A glutamate on one strand of a Mycobacterium phosphatidylethanolamine-binding family protein sits at the centre of this site, within reach of all three binding loops of the starting nanobody. All structures and binding effects described here are computed, and none has been measured.

Target sequence: MPPPLRWENVPPGTESLALVVDDPDAPAGLYVHWVVTGIPPSTTGIGDGPLPQGASVSLNSAGKAEYFGPCPPAGTGVHHYRFQLYALNQPLTLASSTPAREATETIAKAATAEARIVGLFGG

Starting nanobody: QVQLQESGGGLVQPGGSLRLSCAASGFTFSDTGMRWYRQAPGEEREFVAFIHLDGIYTNYADSVKGRFTISRDNGKNTLYLQMNSLKPEDTAVYFCVANNFLTGDSWGQGTQVTVSS

Modelled complex:
């Protein structure tokens, strides 16, 4: 279950939000834990219950359209678990079959605002 | 406290160039996508450009594409806007903007760009 996220003050003109949760410290390189698109711009939080109406989850790095929680392998050190929120001035809802790399690149190319919060796990 | 300080504005003739800088402090600059906005007298503020936190992806308003280039130096906590082929309609106060979604938009005080013959 993803941790609750809250935000305010989505930039004016935003048509949709996207959320990407990843771990750049995974043994095989960047690991994408969750990709959500189609979040309505009126939304002020995620993770306390069902996703907002219209939101879509694309594939994580395990090839599943779901949240994969932090479970860093023992002995791999501290992992930086990144929660990245994007504002887009256009609607963007990606199919649940969209691979993680394609989804994250599409979001990044369309974004007009972005912020990251980092959590530390493992050790 | 978030602080954003723009510089590099001035008076320039049409077709000229300027480079704006924005010095940032009070937040983790490398975790924040950055934007430029502008506001002409009597007008609403207008989006100009956006750059990703790692600098790889950018977006521009159609009115500036091909003439303006946004860039950043995360080692110096500085945002830049290179403005080429300036036109009178580019005359405005230019603001750098940071948004961390918890506190909303933080705006600099702005730097005046005037394009006039």
């Amino acid at each position: 279950m993803p941790p609750p996220l809250r935000w305010e003050n989505v930039p004016p003109g935003t048509e949709s939000l996207a959320l990407v949760v990843d771990d750049p410290d995974a043994p095989a390189g960047l690991y994408v834990h969750w990709v959500v698109t189609g979040i309505p711009p009126s939304t002020t939080g995620i993770g306390d219950g069902p996703l907002p109406q219209g939101a879509s989850v694309s594939l994580n790095s395990a090839g599943k359209a779901e949240y994969f929680g932090p479970c860093p392998p023992a002995g791999t050190g501290v992992h930086h678990y990144r929660f990245q929120l994007y504002a887009l001035n256009q609607p963007l809802t990606l199919a649940s079959s969209t691979p993680a790399r394609e989804a994250t690149e599409t979001i990044a190319k369309a974004a007009t605002a972005e912020a990251r919060i980092v959590g530390l796990f493992g050790g | 406290q978030v602080q954003l300080q723009e510089s590099g504005g001035g008076l320039v003739q049409p077709g000229g160039s300027l480079r704006l800088s924005c010095a940032a402090s009070g937040f983790t600059f490398s975790d924040t996508g950055m934007r430029w906005y502008r506001q002409a007298p009597g007008e609403e503020r207008e989006f100009v450009a956006f750059i990703h936190l790692d600098g790889i992806y950018t977006n521009y308003a159609d009115s500036v594409k091909g003439r303006f280039t946004i860039s950043r130096d995360n080692g110096k906590n500085t945002l830049y806007l290179q403005m080429n082929s300036l036109k009178p309609e580019d005359t405005a106060v230019y603001f750098c903007v940071a948004n961390n979604f918890l506190t909303g938009d933080s705006w600099g005080q702005g730097t005046q760009v005037t394009v006039s013959s």

Numbering runs sequentially along each chain, without an antibody scheme. The target's central glutamate is Glu114, and its strand forms backbone hydrogen bonds with the binder's Asp31 and Gly33 in CDR1 and Leu53 in CDR2. CDR2 also meets the target helix at Ala108 and Lys109, while CDR3 lies against the loop from Glu8 to Pro11. All changes are in the binder, and each mutant is made from and compared with the best design so far.

The first mutant is Ser30Gly + Tyr57Val + Asp105Tyr. Tyr57 rests against the target's Ala108 and Lys109, while Ser30 only grazes Arg116, and Asp105 grazes Pro11 and Pro12. It scores far below the starting design, with no reliable binding pose. Valine may be too short to cover the helix, although the other changes could contribute.

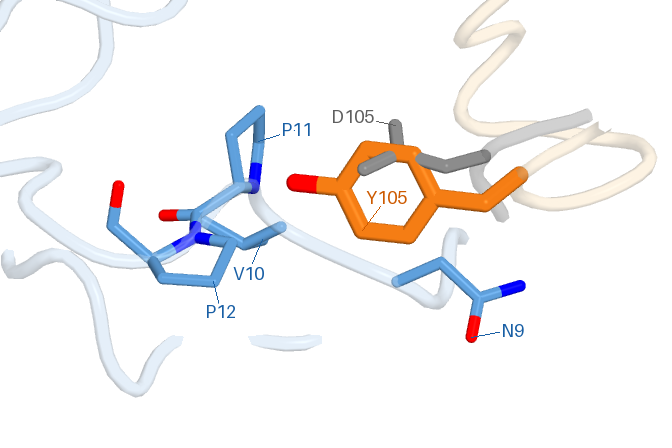
Asp105Tyr near target Asn9, Pro11 and Pro12, with the old side chain gray, the new one orange and target residues blue. Only one of the repeated predictions is pictured each time, with dashes for its possible hydrogen bonds; some don't hold up in repeat predictions, and the text doesn't count them.

His52Asn + Leu53Ile + Phe101Leu alters two loops. His52 hydrogen-bonds to target Glu114 and touches Tyr86 and Ala108, and Leu53 lies against Glu114 and Arg116. Phe101 sits in a largely nonpolar pocket lined by Pro11, Leu85, Ala87, Ala113 and Ala115, its backbone bonded to Glu8. The result is a large predicted loss, and the complex is uncertain. Leucine plausibly fills the pocket less well than a flat ring.

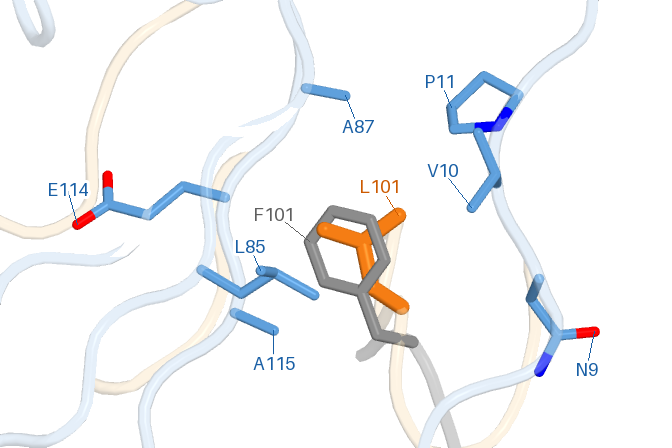
Phe101Leu among target Val10, Pro11, Leu85, Ala87 and Ala115.

His52Asn + Asn99Gln + Phe101Leu keeps Leu53 and instead lengthens Asn99, which hydrogen-bonds to the backbone of target Asn9 and touches Pro11. It scores far below the start and has no dependable pose. The Leu53 change is therefore not required for a loss, and the shared changes at 52 and 101 remain suspects.

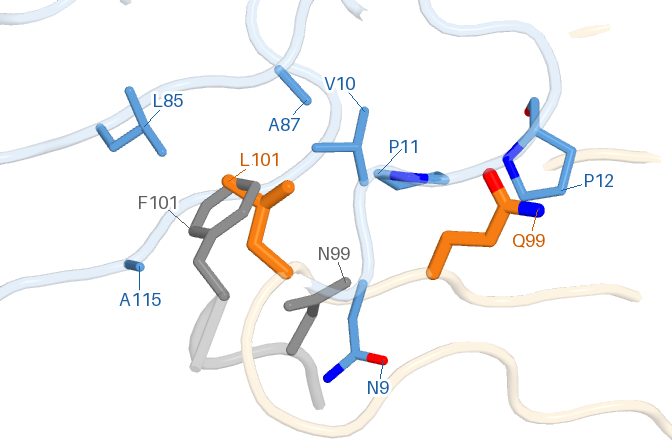
Phe101Leu and Asn99Gln beside target Asn9, Pro11, Leu85 and Ala87.

In Thr32Asn + Gly33His + Tyr57His, Thr32 is only at the fringe of target Glu114, Gly33 pairs with that residue's backbone, and Tyr57 covers the helix. A large predicted loss follows, without a trustworthy placement. Backbones pairing this closely may leave little room for a histidine at 33.

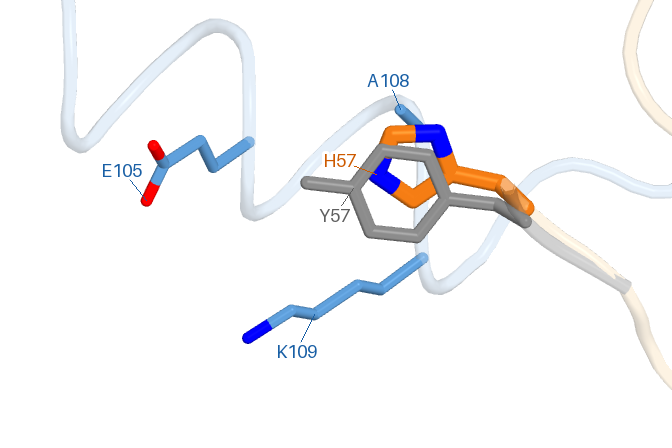
Tyr57His, overlaid on the earlier design's pose, near target Glu105, Ala108 and Lys109.

Asp31Tyr + Phe50Leu + Asn59Val replaces the Asp31 salt bridge to target Arg116, the Phe50 ring lying along Ala111 to Glu114, and the Asn59 amide bonded to the Lys109 and Ala111 backbone. The mutant scores far below the start, and its position is unresolved. Valine cannot supply side-chain hydrogen bonds and leucine offers less flat surface, so either could be responsible.

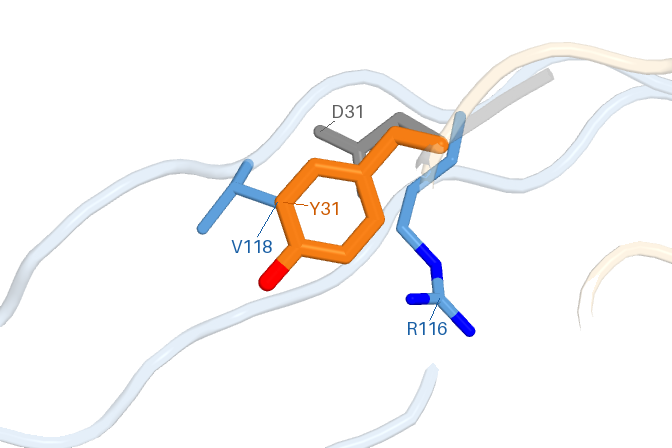
Asp31Tyr, overlaid on the earlier design's pose, beside target Arg116 and Val118.

His52Ser + Asn99Gln + Phe101Leu revisits the binder's contacts with target Glu114, Asn9 and the pocket. This is again a large predicted loss with no settled pose. Serine in place of asparagine at 52 brings no rescue, consistent with a problem at 99 or 101.

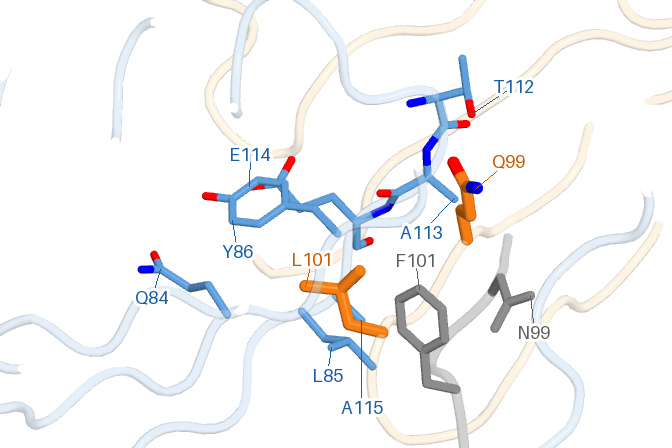
Phe101Leu and Asn99Gln, overlaid on the earlier design's pose, with target Leu85, Ala113 and Ala115.

His52Gln + Asn100Ser + Thr103Ser exchanges the histidine bonded to target Glu114 and two CDR3 residues that merely brush Ala115 and Asn9, respectively. It scores below the start, by a clear but smaller margin, and also lacks a reliable pose. Retaining Phe101 may limit the damage, but the contacts do not identify the cause.

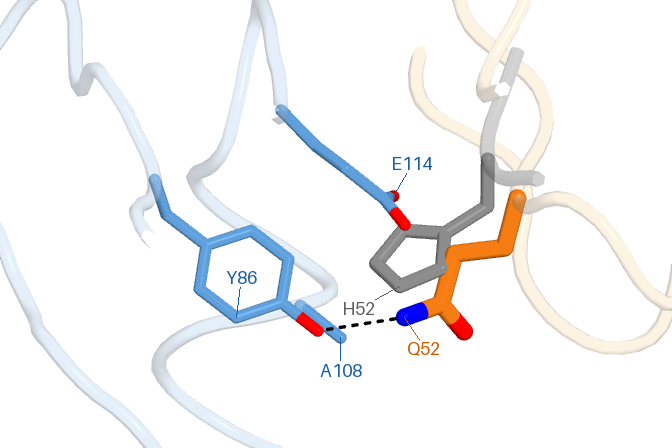
His52Gln near target Tyr86, Ala108 and Glu114.

Asp31Leu + Phe101Tyr + Leu102Phe changes the partner of target Arg116, the pocket ring and Leu102, which skims Arg6 to Asn9 and Ile117. The predicted loss is large, and no convincing complex forms. Tyrosine's hydroxyl may be hard to accommodate among the pocket's nonpolar side chains.

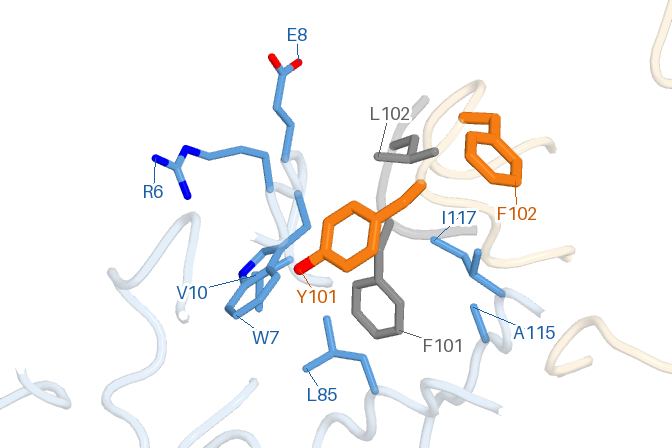
Phe101Tyr and Leu102Phe, overlaid on the earlier design's pose, near target Trp7, Glu8, Leu85 and Ile117.

Asn59Ile + Phe101His + Leu102Arg replaces the amide bonded to the target's Lys109 and Ala111, the pocket ring and its loosely engaged neighbour. It scores far below the start, with its placement in doubt. The likely problem is mismatched polarity: a hydrocarbon faces backbone groups while a polar ring faces the nonpolar pocket.

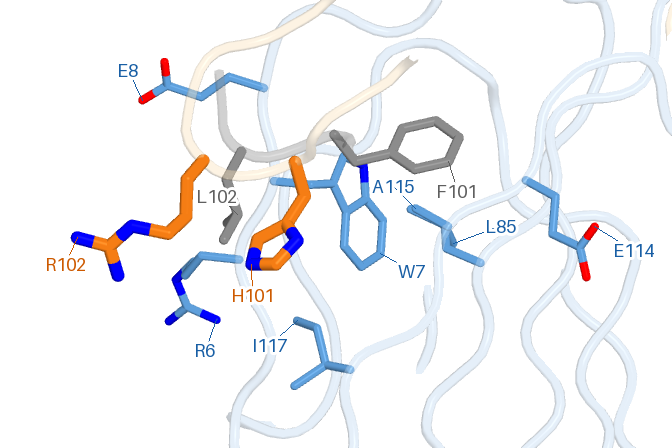
Phe101His and Leu102Arg, overlaid on the earlier design's pose, near target Arg6, Glu8, Leu85 and Ala115.

Gly33Tyr + Phe50His + Gly104Ala involves the glycine paired with target Glu114, the ring over Ala111 to Glu114, and a glycine just reaching Asn9. It gives a large predicted loss and no firm pose. As with histidine at 33, crowding against the strand is plausible, though a more polar ring at 50 could also matter.

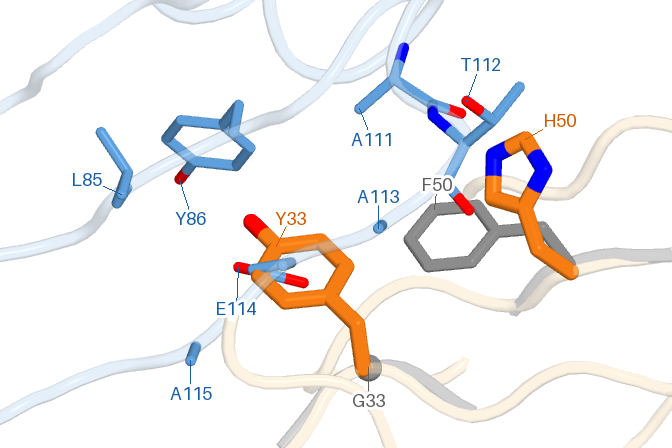
Phe50His and Gly33Tyr, overlaid on the earlier design's pose, along target Ala111 to Ala115.

In Asp31Phe + Asp54Glu + Leu102Val, Asp31 holds the salt bridge to target Arg116, Asp54 has no steady contact, and Leu102 skims the Arg6 to Asn9 stretch. The mutant scores far above the start, and all three changes are carried forward. Phe31 keeps the backbone bond to Arg116 and lies against both Arg116 and Val118. Glu54 forms salt bridges with Arg82 and Arg116, and the Val102 backbone bonds to Asn9. Elsewhere, Tyr57 reaches target Glu105 and Asn59 bonds to the Ala110 backbone, while His52 leaves Tyr86 and Ala108.

The longer acid apparently takes over the charge pairing, freeing position 31 for nonpolar contact. The earlier Tyr31 and Leu31 mutants lacked Glu54 and also altered other contacts, so no single change can be credited.

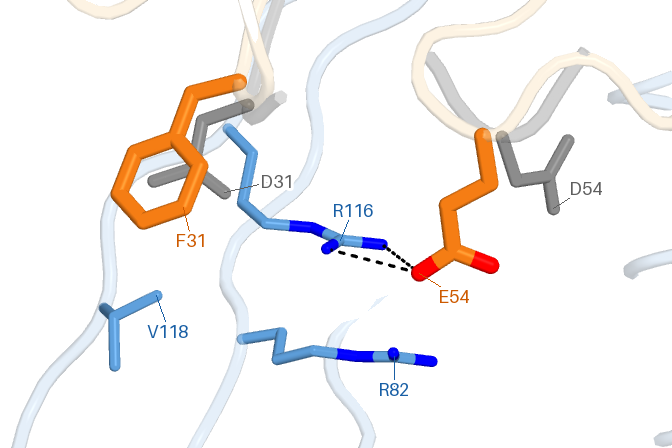
Asp31Phe and Asp54Glu with target Arg82, Arg116 and Val118.

Thr32Lys + Thr103Arg + Asp105Glu changes binder residues that lightly touch target Glu114, Asn9 and the Pro11–Pro12 pair, respectively. It scores far below the best design so far and has no reliable pose. Such marginal contacts do not explain the loss, which might instead reflect altered loop shape.

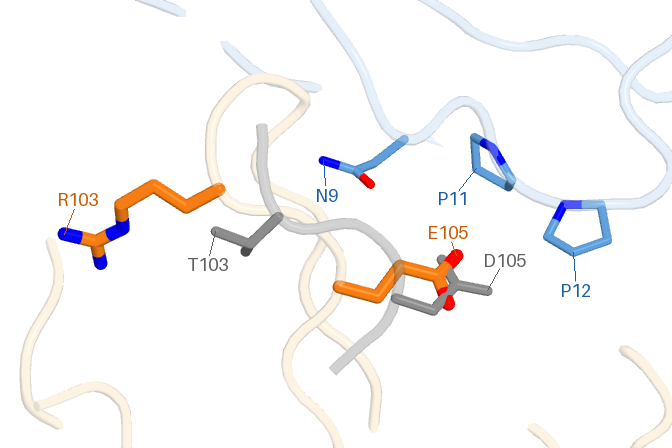
Asp105Glu and Thr103Arg near target Asn9, Pro11 and Pro12.

Asn100Asp + Thr103Arg + Asp105Glu keeps Thr32 and pairs the same two CDR3 changes with one at Asn100, which brushes target Ala115. The outcome is a large predicted loss. The new side chains remain peripheral, and the binder's Arg35 loses contact with Pro11. That small difference hardly accounts for the drop, though Asp105Glu is common to this mutant and the previous one.

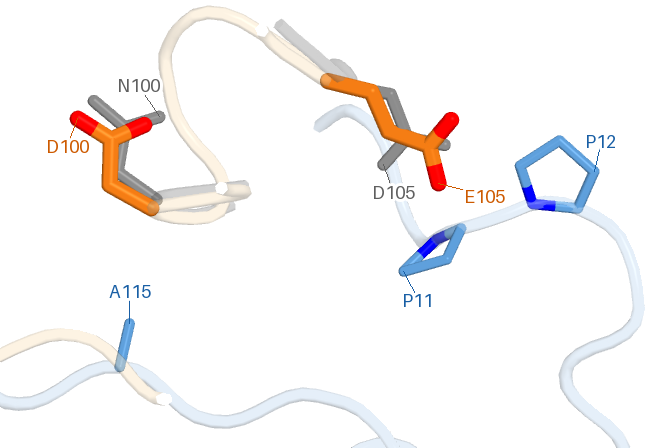
Asp105Glu and Asn100Asp near target Pro11, Pro12 and Ala115.

His52Gly + Asn100Asp + Thr103Arg keeps Asp105 and removes the histidine side chain, which still touches and hydrogen-bonds to target Glu114. It yields a large predicted gain, and all three changes are retained. Gly52, Asp100 and Arg103 make only glancing contacts, while Asn59 picks up a bond to the Lys109 backbone, as in the starting design.

The His52 hydrogen bond is evidently dispensable here. Glycine may let CDR2 settle in a way that asparagine, serine and glutamine did not, although those came with different partners. Because Asp100 and Arg103 also occur in the preceding mutant, the contrast points to a benefit from Gly52, a cost from Asp105Glu, or both.

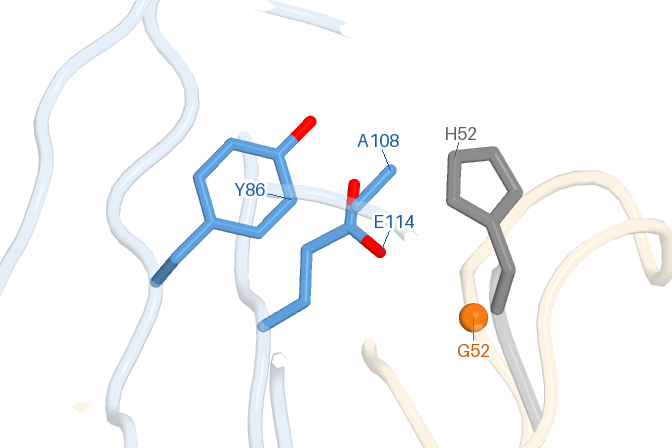
His52Gly near target Tyr86, Ala108 and Glu114.

Glu54Gln + Asn99Met + Phe101Val replaces the acid paired with target Arg82 and Arg116, the amide bonded to Asn9, and the pocket ring, which now also touches Val10. It scores far below the best design so far, with no credible pose. Lost charge, a lost hydrogen bond and an underfilled pocket are all possible causes.

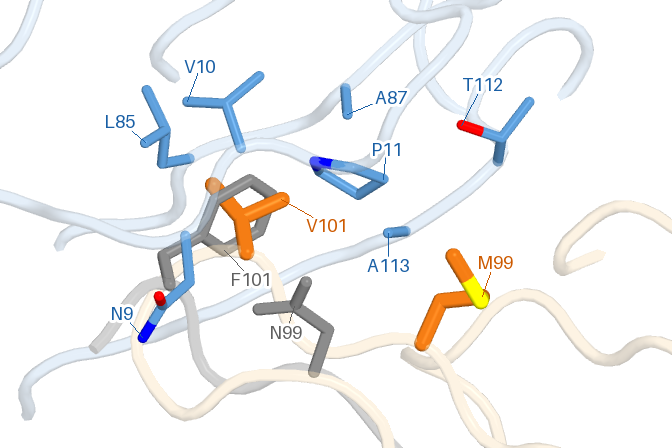
Phe101Val and Asn99Met among target Asn9, Val10, Pro11, Leu85 and Ala87.

Phe50Tyr + Leu53His + Phe101Tyr alters the ring over target Ala111 to Ala113, the leucine against Glu114 and Arg116, and the pocket ring. The predicted loss is large and the pose uncertain. Each change adds polarity to a nonpolar side chain at the interface, which may carry a cost of shedding water without gaining a partner.

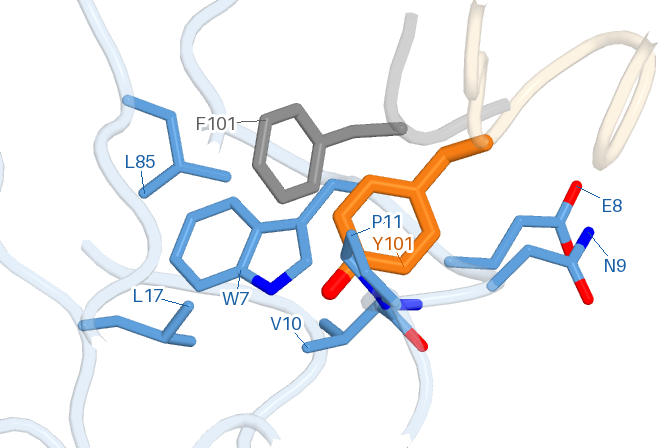
Phe101Tyr, overlaid on the earlier design's pose, near target Val10, Pro11, Leu17 and Leu85.

The best design overall carries Asp31Phe + His52Gly + Asp54Glu + Asn100Asp + Leu102Val + Thr103Arg. It scores far above the start and has a confidently modelled interface.

Final nanobody: QVQLQESGGGLVQPGGSLRLSCAASGFTFSFTGMRWYRQAPGEEREFVAFIGLEGIYTNYADSVKGRFTISRDNGKNTLYLQMNSLKPEDTAVYFCVANDFVRGDSWGQGTQVTVSS

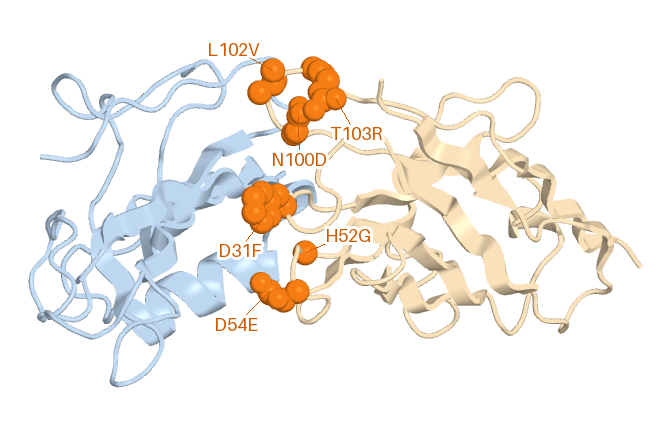
The final complex, with the target pale blue, the binder pale orange and side chains differing from the start as orange spheres.

The predictions favor a binder that bonds to the target's Glu114–Arg116 strand through the backbone of positions 31, 33 and 53, and anchors Phe101 in the pocket around Pro11 and Leu85. They favor phenylalanine at 31 against Val118 together with glutamate at 54 for Arg82 and Arg116, glycine at 33 and 52, and nonpolar Phe50 and Leu53 along the strand. Tyr57 covers the helix, the Asn59 and Asn99 amides bond to target backbone, and the Val102 backbone bonds to Asn9.

They disfavor smaller or more polar replacements for Phe101, bulk at 33, hydrocarbons at 59, and replacing the binder's Asp105 despite its slight contact. Every mutant combines several changes, so these preferences are better supported as combinations than as rules for single residues.